Researcher: The target's only tryptophan lies in a loop at the site this nanobody faces. The target is a CBS domain-containing protein from Synergistales.

Target sequence: MDIVAQDLMQKDLTVLLKDDLVIDAVKMFYIHKVTGVPVIEGDWHLVGFISESDILKATLPTYLEAITSSAFLSKEGELIFFDKIHDIGLKRVEEFMTKEVIYVDPTTSLISVVDLMMRKRVKRLPVVENGRFVGMIDRCAFCEFLMERGVLSE

Starting nanobody: QVQLVESGGGLVQTGDSLRLSCAASGRTFDLYTVGWFRQAPGKERELVAAIRPSGGSTYYADFAKGRFTISRDNAKNMLYLRMSSLKPEDTAVYYCAASEGGRLLGSPDDVDYWGQGTQVTVSS

The two are predicted to dock like this:
């Protein structure tokens, strides 16, 4: 069976530039119902991946701030939290993105893709060809493939 | 659903400046990546410039860098393209374009909504 990453990937390329504002990343998560988006620079070179978790971690207090201030869990803490989200929203995506991105090339076999997604616990896997971001594989694509080729659909 | 109407095209001379406008109708303009494409006779549509929903990030095709400036006014649902140092090779139909959310508008396939286009002709 010669199914490879290119056969599974989405060509509808939702991406951020490293200089994009975090608020635009949040808008993408909201509109597309995704938890993370690849970050590129220049001529489609993949340089990072930004997720809801990356942004939320930046807004939460440090451990020390949490244990020394019960105000965080109060209404006043909510106002501080929302002010911090607003400030972070004006900053650039590259400040918060994960720079060590797990990816595959277009010729990577289906089984290798599945193995990597399971072992690394990634939900969305970028496909990169010659340093260029060319596609995205979601776990849904694998599940759809199994349904079309599995016992339930055949 | 959004409708896009371009204006500001016309005939100008090499070296002139021109400002294109695009009026958007619809409720969620401030959630769209919007931009300008152009199509010269016999060529495919190509990106000129795009701007993110917040207006904080812009990107330009190589031929537009340093000469063109994209901007948006979300309160008025307007998109603008200021073109300076125009050359005959900038002659094309210019299209306002929008994508819901996250696509970069790198190709025509990324566009969800098109305007009707406005002609820009740059004479020698």
């Amino acid at each position: 069976m010669d199914i490879v990453a290119q056969d599974l990937m989405q060509k509808d390329l939702t991406v951020l530039l490293k200089d994009d504002l975090v608020i635009d990343a949040v808008k993408m998560f909201y509109i597309h119902k995704v938890t993370g988006v690849p970050v590129i620079e220049g001529d489609w070179h993949l340089v990072g991946f930004i997720s809801e978790s990356d942004i939320l971690k930046a807004t939460l207090p440090t451990y020390l701030e949490a244990i020394t201030s019960s105000a965080f869990l109060s209404k006043e803490g909510e106002l501080i939290f929302f002010d911090k989200i607003h400030d972070i929203g004006l900053k650039r995506v590259e400040e918060f993105m994960t720079k060590e991105v797990i990816y595959v090339d277009p010729t990577t076999s289906l089984i290798s893709v599945v193995d990597l997604m399971m072992r690394k616990r990634v939900k969305r896997l970028p496909v990169v060809e010659n340093g260029r971001f060319v596609g995205m594989i979601d776990r849904c694509a694998f599940c759809e493939f199994l349904m079309e080729r599995g016992v339930l659909s055949e | 659903q959004v409708q896009l109407v371009e204006s500001g095209g016309g005939l100008v001379q090499t070296g002139d400046s021109l400002r294109l406008s695009c009026a958007a109708s619809g409720r969620t303009f401030d959630l769209y990546t919007v931009g300008w494409f152009r199509q010269a006779p016999g060529k495919e549509r190509e990106l000129v410039a795009a701007i993110r929903p917040s207006g904080g990030s812009t990107y330009y095709a190589d031929f537009a860098k340093g000469r063109f400036t994209i901007s948006r006014d979300n309160a008025k649902n307007m998109l603008y393209l200021r073109m300076s140092s125009l050359k005959p090779e900038d002659t094309a139909v210019y299209y306002c374009a929008a994508s819901e959310g996250g696509r970069l508008l790198g190709s025509p396939d990324d566009v969800d909504y098109w305007g009707q286009g406005t002609q820009v002709t740059v004479s020698s």

How should I read the comparisons?

Modeller: Every structure and every change in binding is computed by a predictive model, not measured. Each step makes one or more swaps in the parent, the best nanobody so far. Numbering is sequential along each chain, with no antibody scheme.

Researcher: What does P53G do? The binder's Pro53, in CDR2, rests against target Lys27.

Modeller: It is predicted to diminish binding, so the starting design remains the parent. No reliable pose emerges. Glycine may loosen the loop while removing a nonpolar contact.

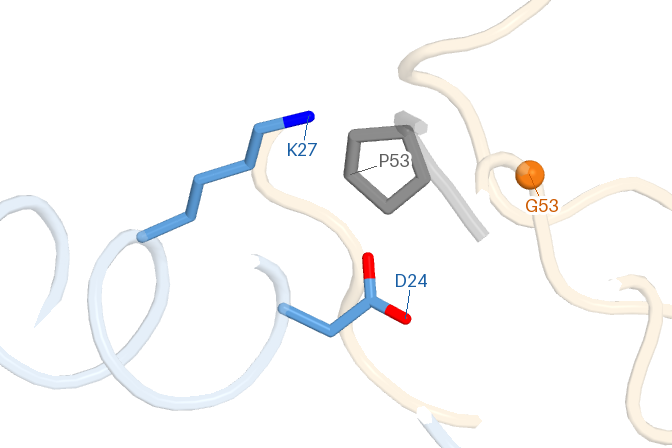
P53G near target Asp24 and Lys27, with the old side chain gray, the new one orange and target residues blue. In every panel, a dashed line is a polar contact in that particular model; a bond that most other predictions lack is treated as absent in the text.

Researcher: And L31F, in CDR1? Leu31 touches target Lys27 and Ile31.

Modeller: That is predicted to boost binding greatly, and it becomes the parent. Phe31 keeps both contacts and adds target Tyr30, probably because a ring covers more of this helix. Elsewhere, binder Asp30 gains a salt bridge to Lys27, Gly101 replaces Gly102 in hydrogen bonding to target His32, and Ser57 loses its bond to target Leu21.

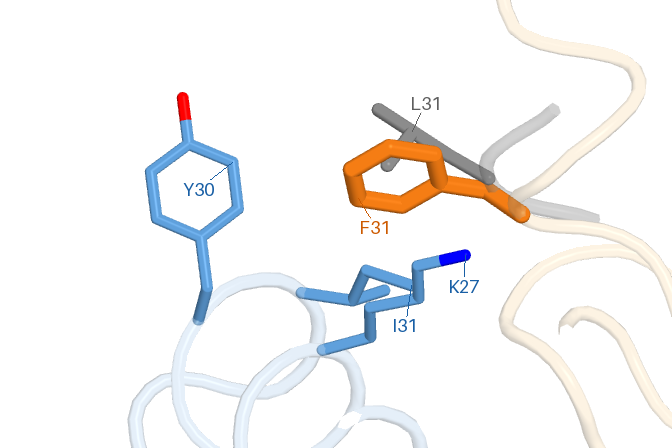
L31F beside target Lys27, Tyr30 and Ile31.

Researcher: What about D30S+G56A? Asp30 has that salt bridge and a backbone hydrogen bond to Lys27, while Gly56's backbone bonds to target Arg92.

Modeller: The pair is predicted to boost binding, and both swaps carry forward. Ser30 keeps only the backbone bond. Ala56 trades Arg92 for target Leu21, which binder Ser54 now also touches, while Ser57 stops packing against target Asp20. Covering Leu21 may help, but neither swap can be credited alone.

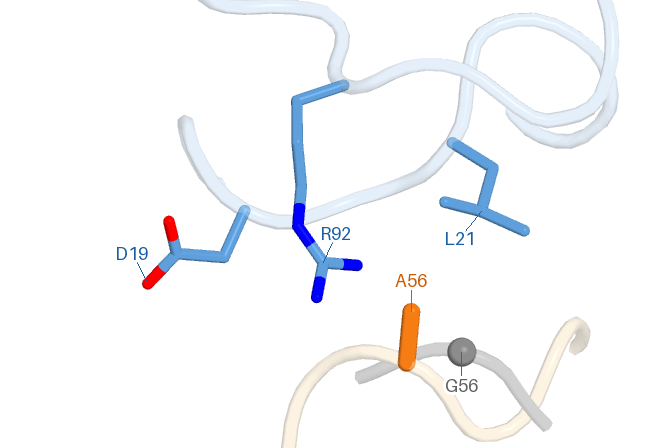
G56A with target Asp19, Leu21 and Arg92.

Researcher: How does P53R+A56F fare? In this parent, Pro53 just grazes target Asp24, and Ala56 meets Leu21.

Modeller: Predicted binding is sharply diminished, so the parent stays. The model cannot place this variant with confidence. Either bulky side chain might crowd CDR2 against the target.

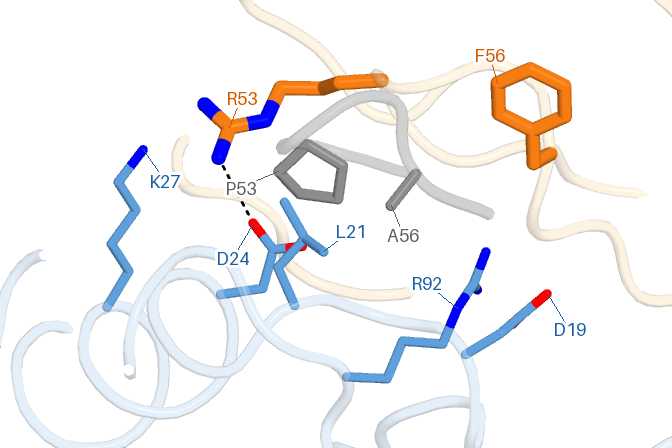
P53R+A56F among target Leu21, Asp24, Lys27 and Arg92.

Researcher: In CDR3, Arg103 forms a salt bridge with target Asp12. What happens with R103H?

Modeller: It is predicted to diminish binding greatly and is dropped. Histidine is shorter and mostly neutral, so it would likely lose the bridge, but with no dependable pose the cause is uncertain.

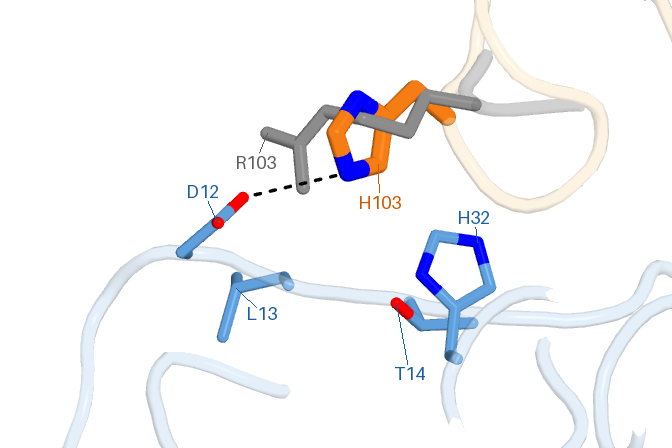
R103H near target Asp12, Leu13, Thr14 and His32.

Researcher: And P53L, replacing the proline that brushes Asp24?

Modeller: This swap is predicted to boost binding and joins the parent. Leu53 lies against target Lys27 and Met28, suggesting that it fills nonpolar space that proline left open. Binder Ser30 gains a hydrogen bond to Lys27. Arg103 loses its salt bridge, so that bridge alone hardly explains the R103H result.

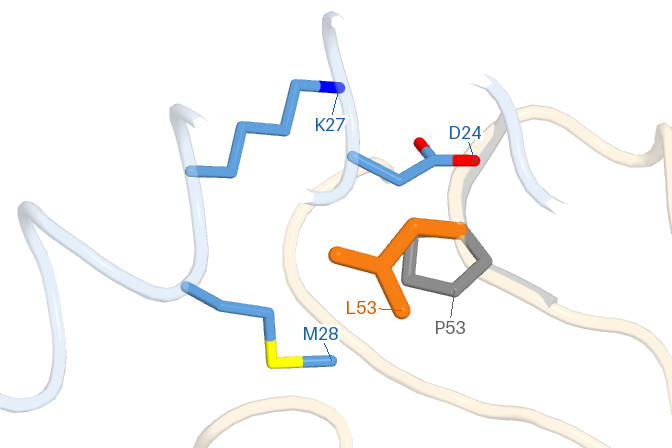
P53L beside target Asp24, Lys27 and Met28.

Researcher: What of S57R? Ser57 touches target Leu17 and hydrogen bonds to the backbone of Asp19 and Asp20, and to Asp20's side chain.

Modeller: Binding is predicted to diminish steeply, so serine stays. The variant has no convincing pose. Although those aspartates could attract arginine, it is probably too long to replace serine's close hydrogen bonds.

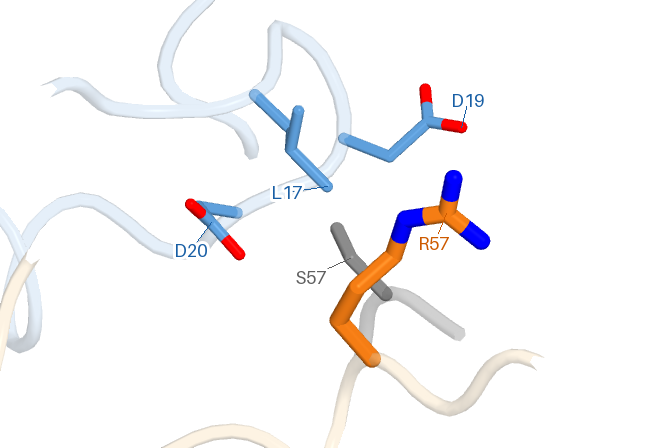
S57R with target Leu17, Asp19 and Asp20.

Researcher: Gly101 bonds through its backbone to target His32. Does G101S matter?

Modeller: Predicted binding is essentially unchanged, and the parent keeps glycine. Ser101 makes the same bond, which needs no particular side chain. The salt bridge from Arg103 to target Asp12 returns without evident benefit.

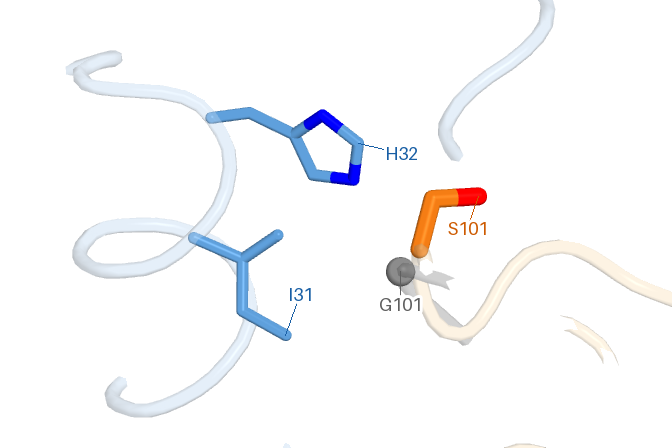
G101S next to target Ile31 and His32.

Researcher: Consider L53Y+S57D. Leu53 contacts target Lys27 and Met28, and Ser57 engages Leu17, Asp19 and Asp20.

Modeller: Together they are predicted to diminish binding severely, and neither is kept. No trustworthy complex results. Tyrosine may be too large, or Asp57 may be repelled by the target's aspartates; this step cannot separate the two.

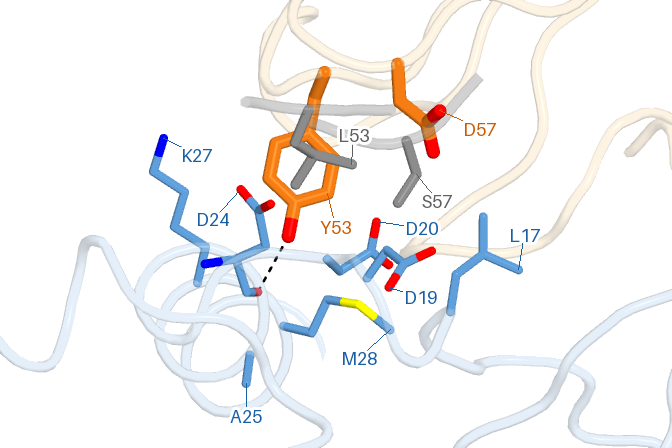
L53Y+S57D among target Leu17, Asp19, Asp20, Lys27 and Met28.

Researcher: What about G102E, where glycine only skims target Met28?

Modeller: It is predicted to diminish binding greatly, so Gly102 remains. The variant's placement is unresolved. Glutamate may lack room here, and it could bring negative charge near target Asp20 and Asp24.

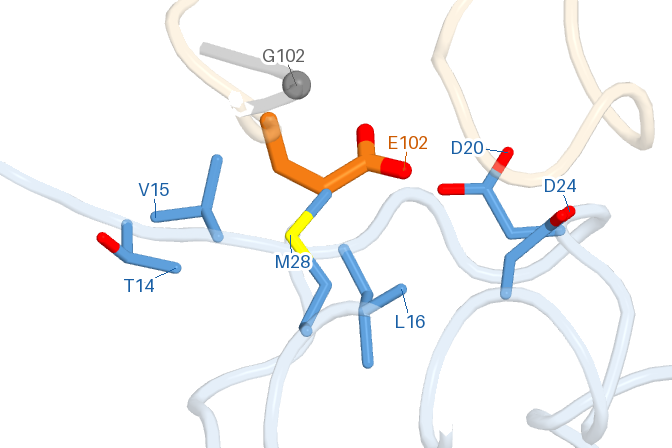
G102E laid onto the parent's pose, near target Val15, Asp20, Asp24 and Met28.

Researcher: Leu104 sits against target Val15, Leu17 and the tryptophan, Trp44. What does L104S do?

Modeller: Modelled binding is strongly diminished, and the swap is discarded. The model finds no settled arrangement. A small polar serine would presumably leave that hydrophobic patch uncovered.

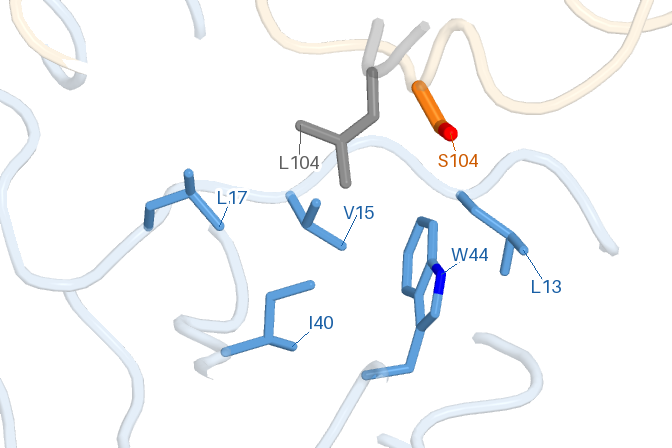
L104S facing target Val15, Leu17, Ile40 and Trp44.

Researcher: And F31W, given Phe31's contacts with target Lys27, Tyr30 and Ile31?

Modeller: Predicted binding holds about level, so Phe31 stays. Tryptophan touches the same residues, suggesting that phenylalanine already covers the useful surface.

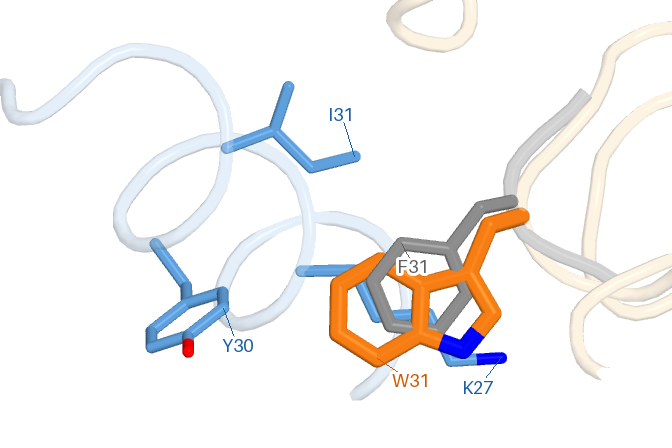
F31W against target Lys27, Tyr30 and Ile31.

Researcher: How about A56L+G101D? Ala56 touches target Leu21, and Gly101 has its backbone bond to His32.

Modeller: This step is predicted to diminish binding greatly, and the parent stands. Both contacts survive, and Asp101 adds target Ile31. Binder Arg52 and Leu53 gain contacts with target Asp24, and Ser54 with Ile23. However, Ser30 loses its hydrogen bonds to Lys27, and Arg52 leaves target Leu17. The binder may have shifted unfavorably, though the contacts do not show which swap is responsible.

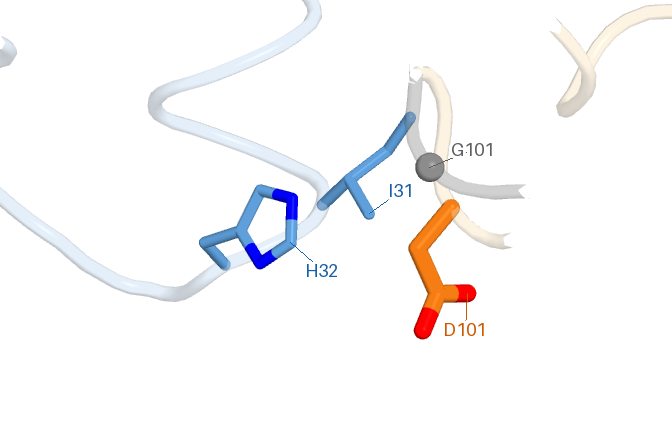
G101D beside target Ile31 and His32.

Researcher: What happens with S54A? Ser54 touches target Leu21 and bonds to Asp24 through both backbone and side chain.

Modeller: There is no appreciable change in predicted binding, and serine is retained. Ala54 preserves the packing and the backbone bond, so the hydroxyl appears dispensable.

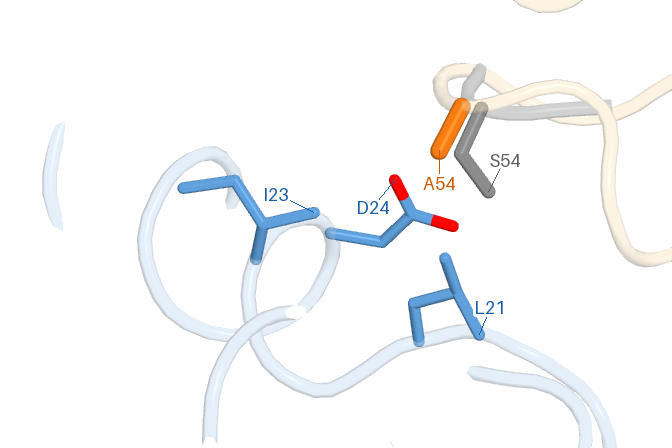
S54A with target Leu21, Ile23 and Asp24.

Researcher: And L53I, where leucine lies against target Lys27 and Met28?

Modeller: Isoleucine is predicted to diminish binding sharply, so Leu53 stays. No reliable pose is available to explain it. Isoleucine branches closer to the backbone, and that shape may fit poorly despite its similar size and chemistry.

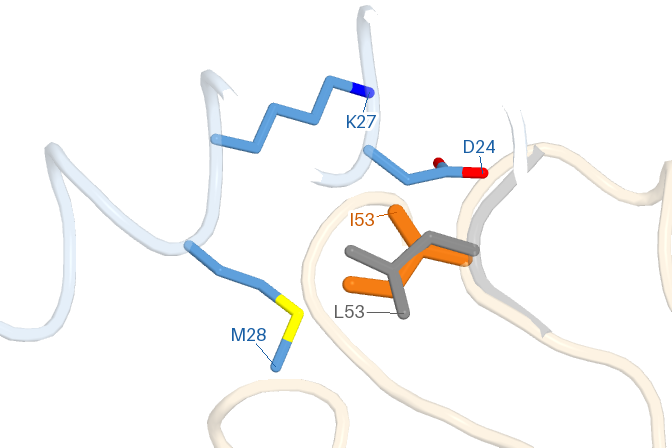
L53I near target Asp24, Lys27 and Met28.

Researcher: What about R52G+L104M? Arg52 bonds to target Val15's backbone, touches Leu17 and Asp20, and forms a salt bridge with Asp20. Leu104 covers Val15, Leu17 and Trp44.

Modeller: The combination is predicted to diminish binding heavily and is set aside. Gly52 makes no consistent contact, Met104 keeps Val15 and Trp44 but misses Leu17, and binder Ser57 loses its bond to Asp20's backbone. Losing arginine's network is a plausible cause, but methionine may contribute.

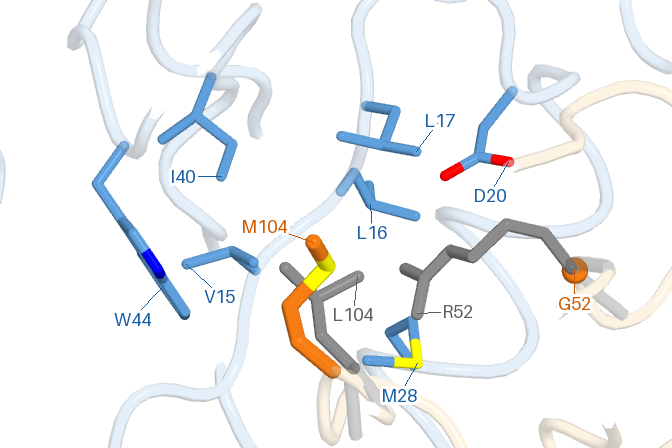
R52G+L104M among target Val15, Leu17, Asp20 and Trp44.

Researcher: And L104I, replacing the leucine on that same patch?

Modeller: Predicted binding is much the same, so the parent keeps leucine. Ile104 reaches target Val15, Leu17 and Trp44, and Arg103 regains its bridge to Asp12. The patch seems to accept either branched hydrophobic shape.

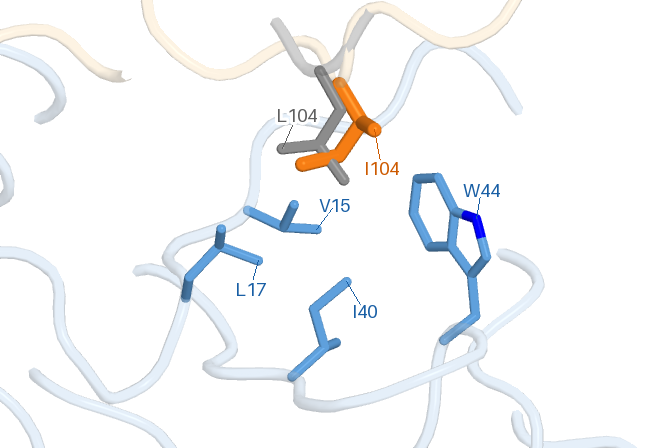
L104I facing target Val15, Leu17, Ile40 and Trp44.

Researcher: Which design comes out best overall?

Modeller: The one carrying D30S+L31F+P53L+G56A. These swaps together are predicted to boost binding greatly over the start, with moderate confidence in the modelled interface.

Final nanobody: QVQLVESGGGLVQTGDSLRLSCAASGRTFSFYTVGWFRQAPGKERELVAAIRLSGASTYYADFAKGRFTISRDNAKNMLYLRMSSLKPEDTAVYYCAASEGGRLLGSPDDVDYWGQGTQVTVSS

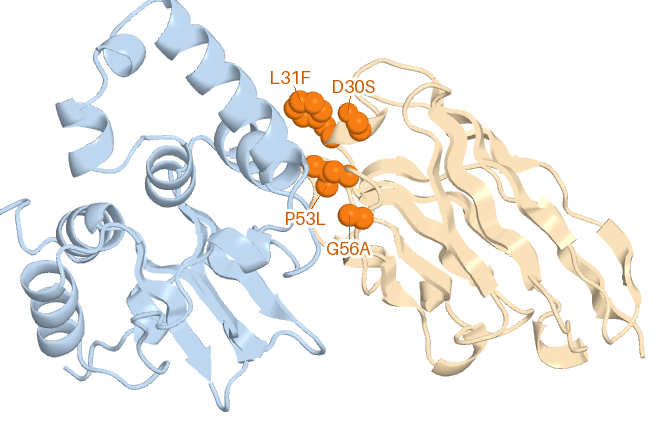
The final complex, with the target pale blue, the binder pale orange and the side chains of D30S+L31F+P53L+G56A as orange spheres.

Researcher: So what does this target want from a binder?

Modeller: The predictions favor well-fitted hydrophobic side chains: an aromatic ring at binder position 31 against target Lys27, Tyr30 and Ile31; leucine at 53 against Lys27 and Met28; and leucine or isoleucine at 104 over Val15, Leu17 and Trp44. They also favor keeping binder Arg52 and Ser57 around target Asp20, though the evidence for Arg52 comes from a paired swap. Ser30 and Ala56 are likewise supported only together. Arg103 is preferred to histidine, even though its salt bridge seems optional.

They disfavor glycine or isoleucine at 53, arginine at 57, glutamate at 102 and serine at 104. More tentatively, they favor keeping 56, 57, 101 and 102 small and uncharged, since every step that puts a bulky or charged residue there is predicted to diminish binding greatly.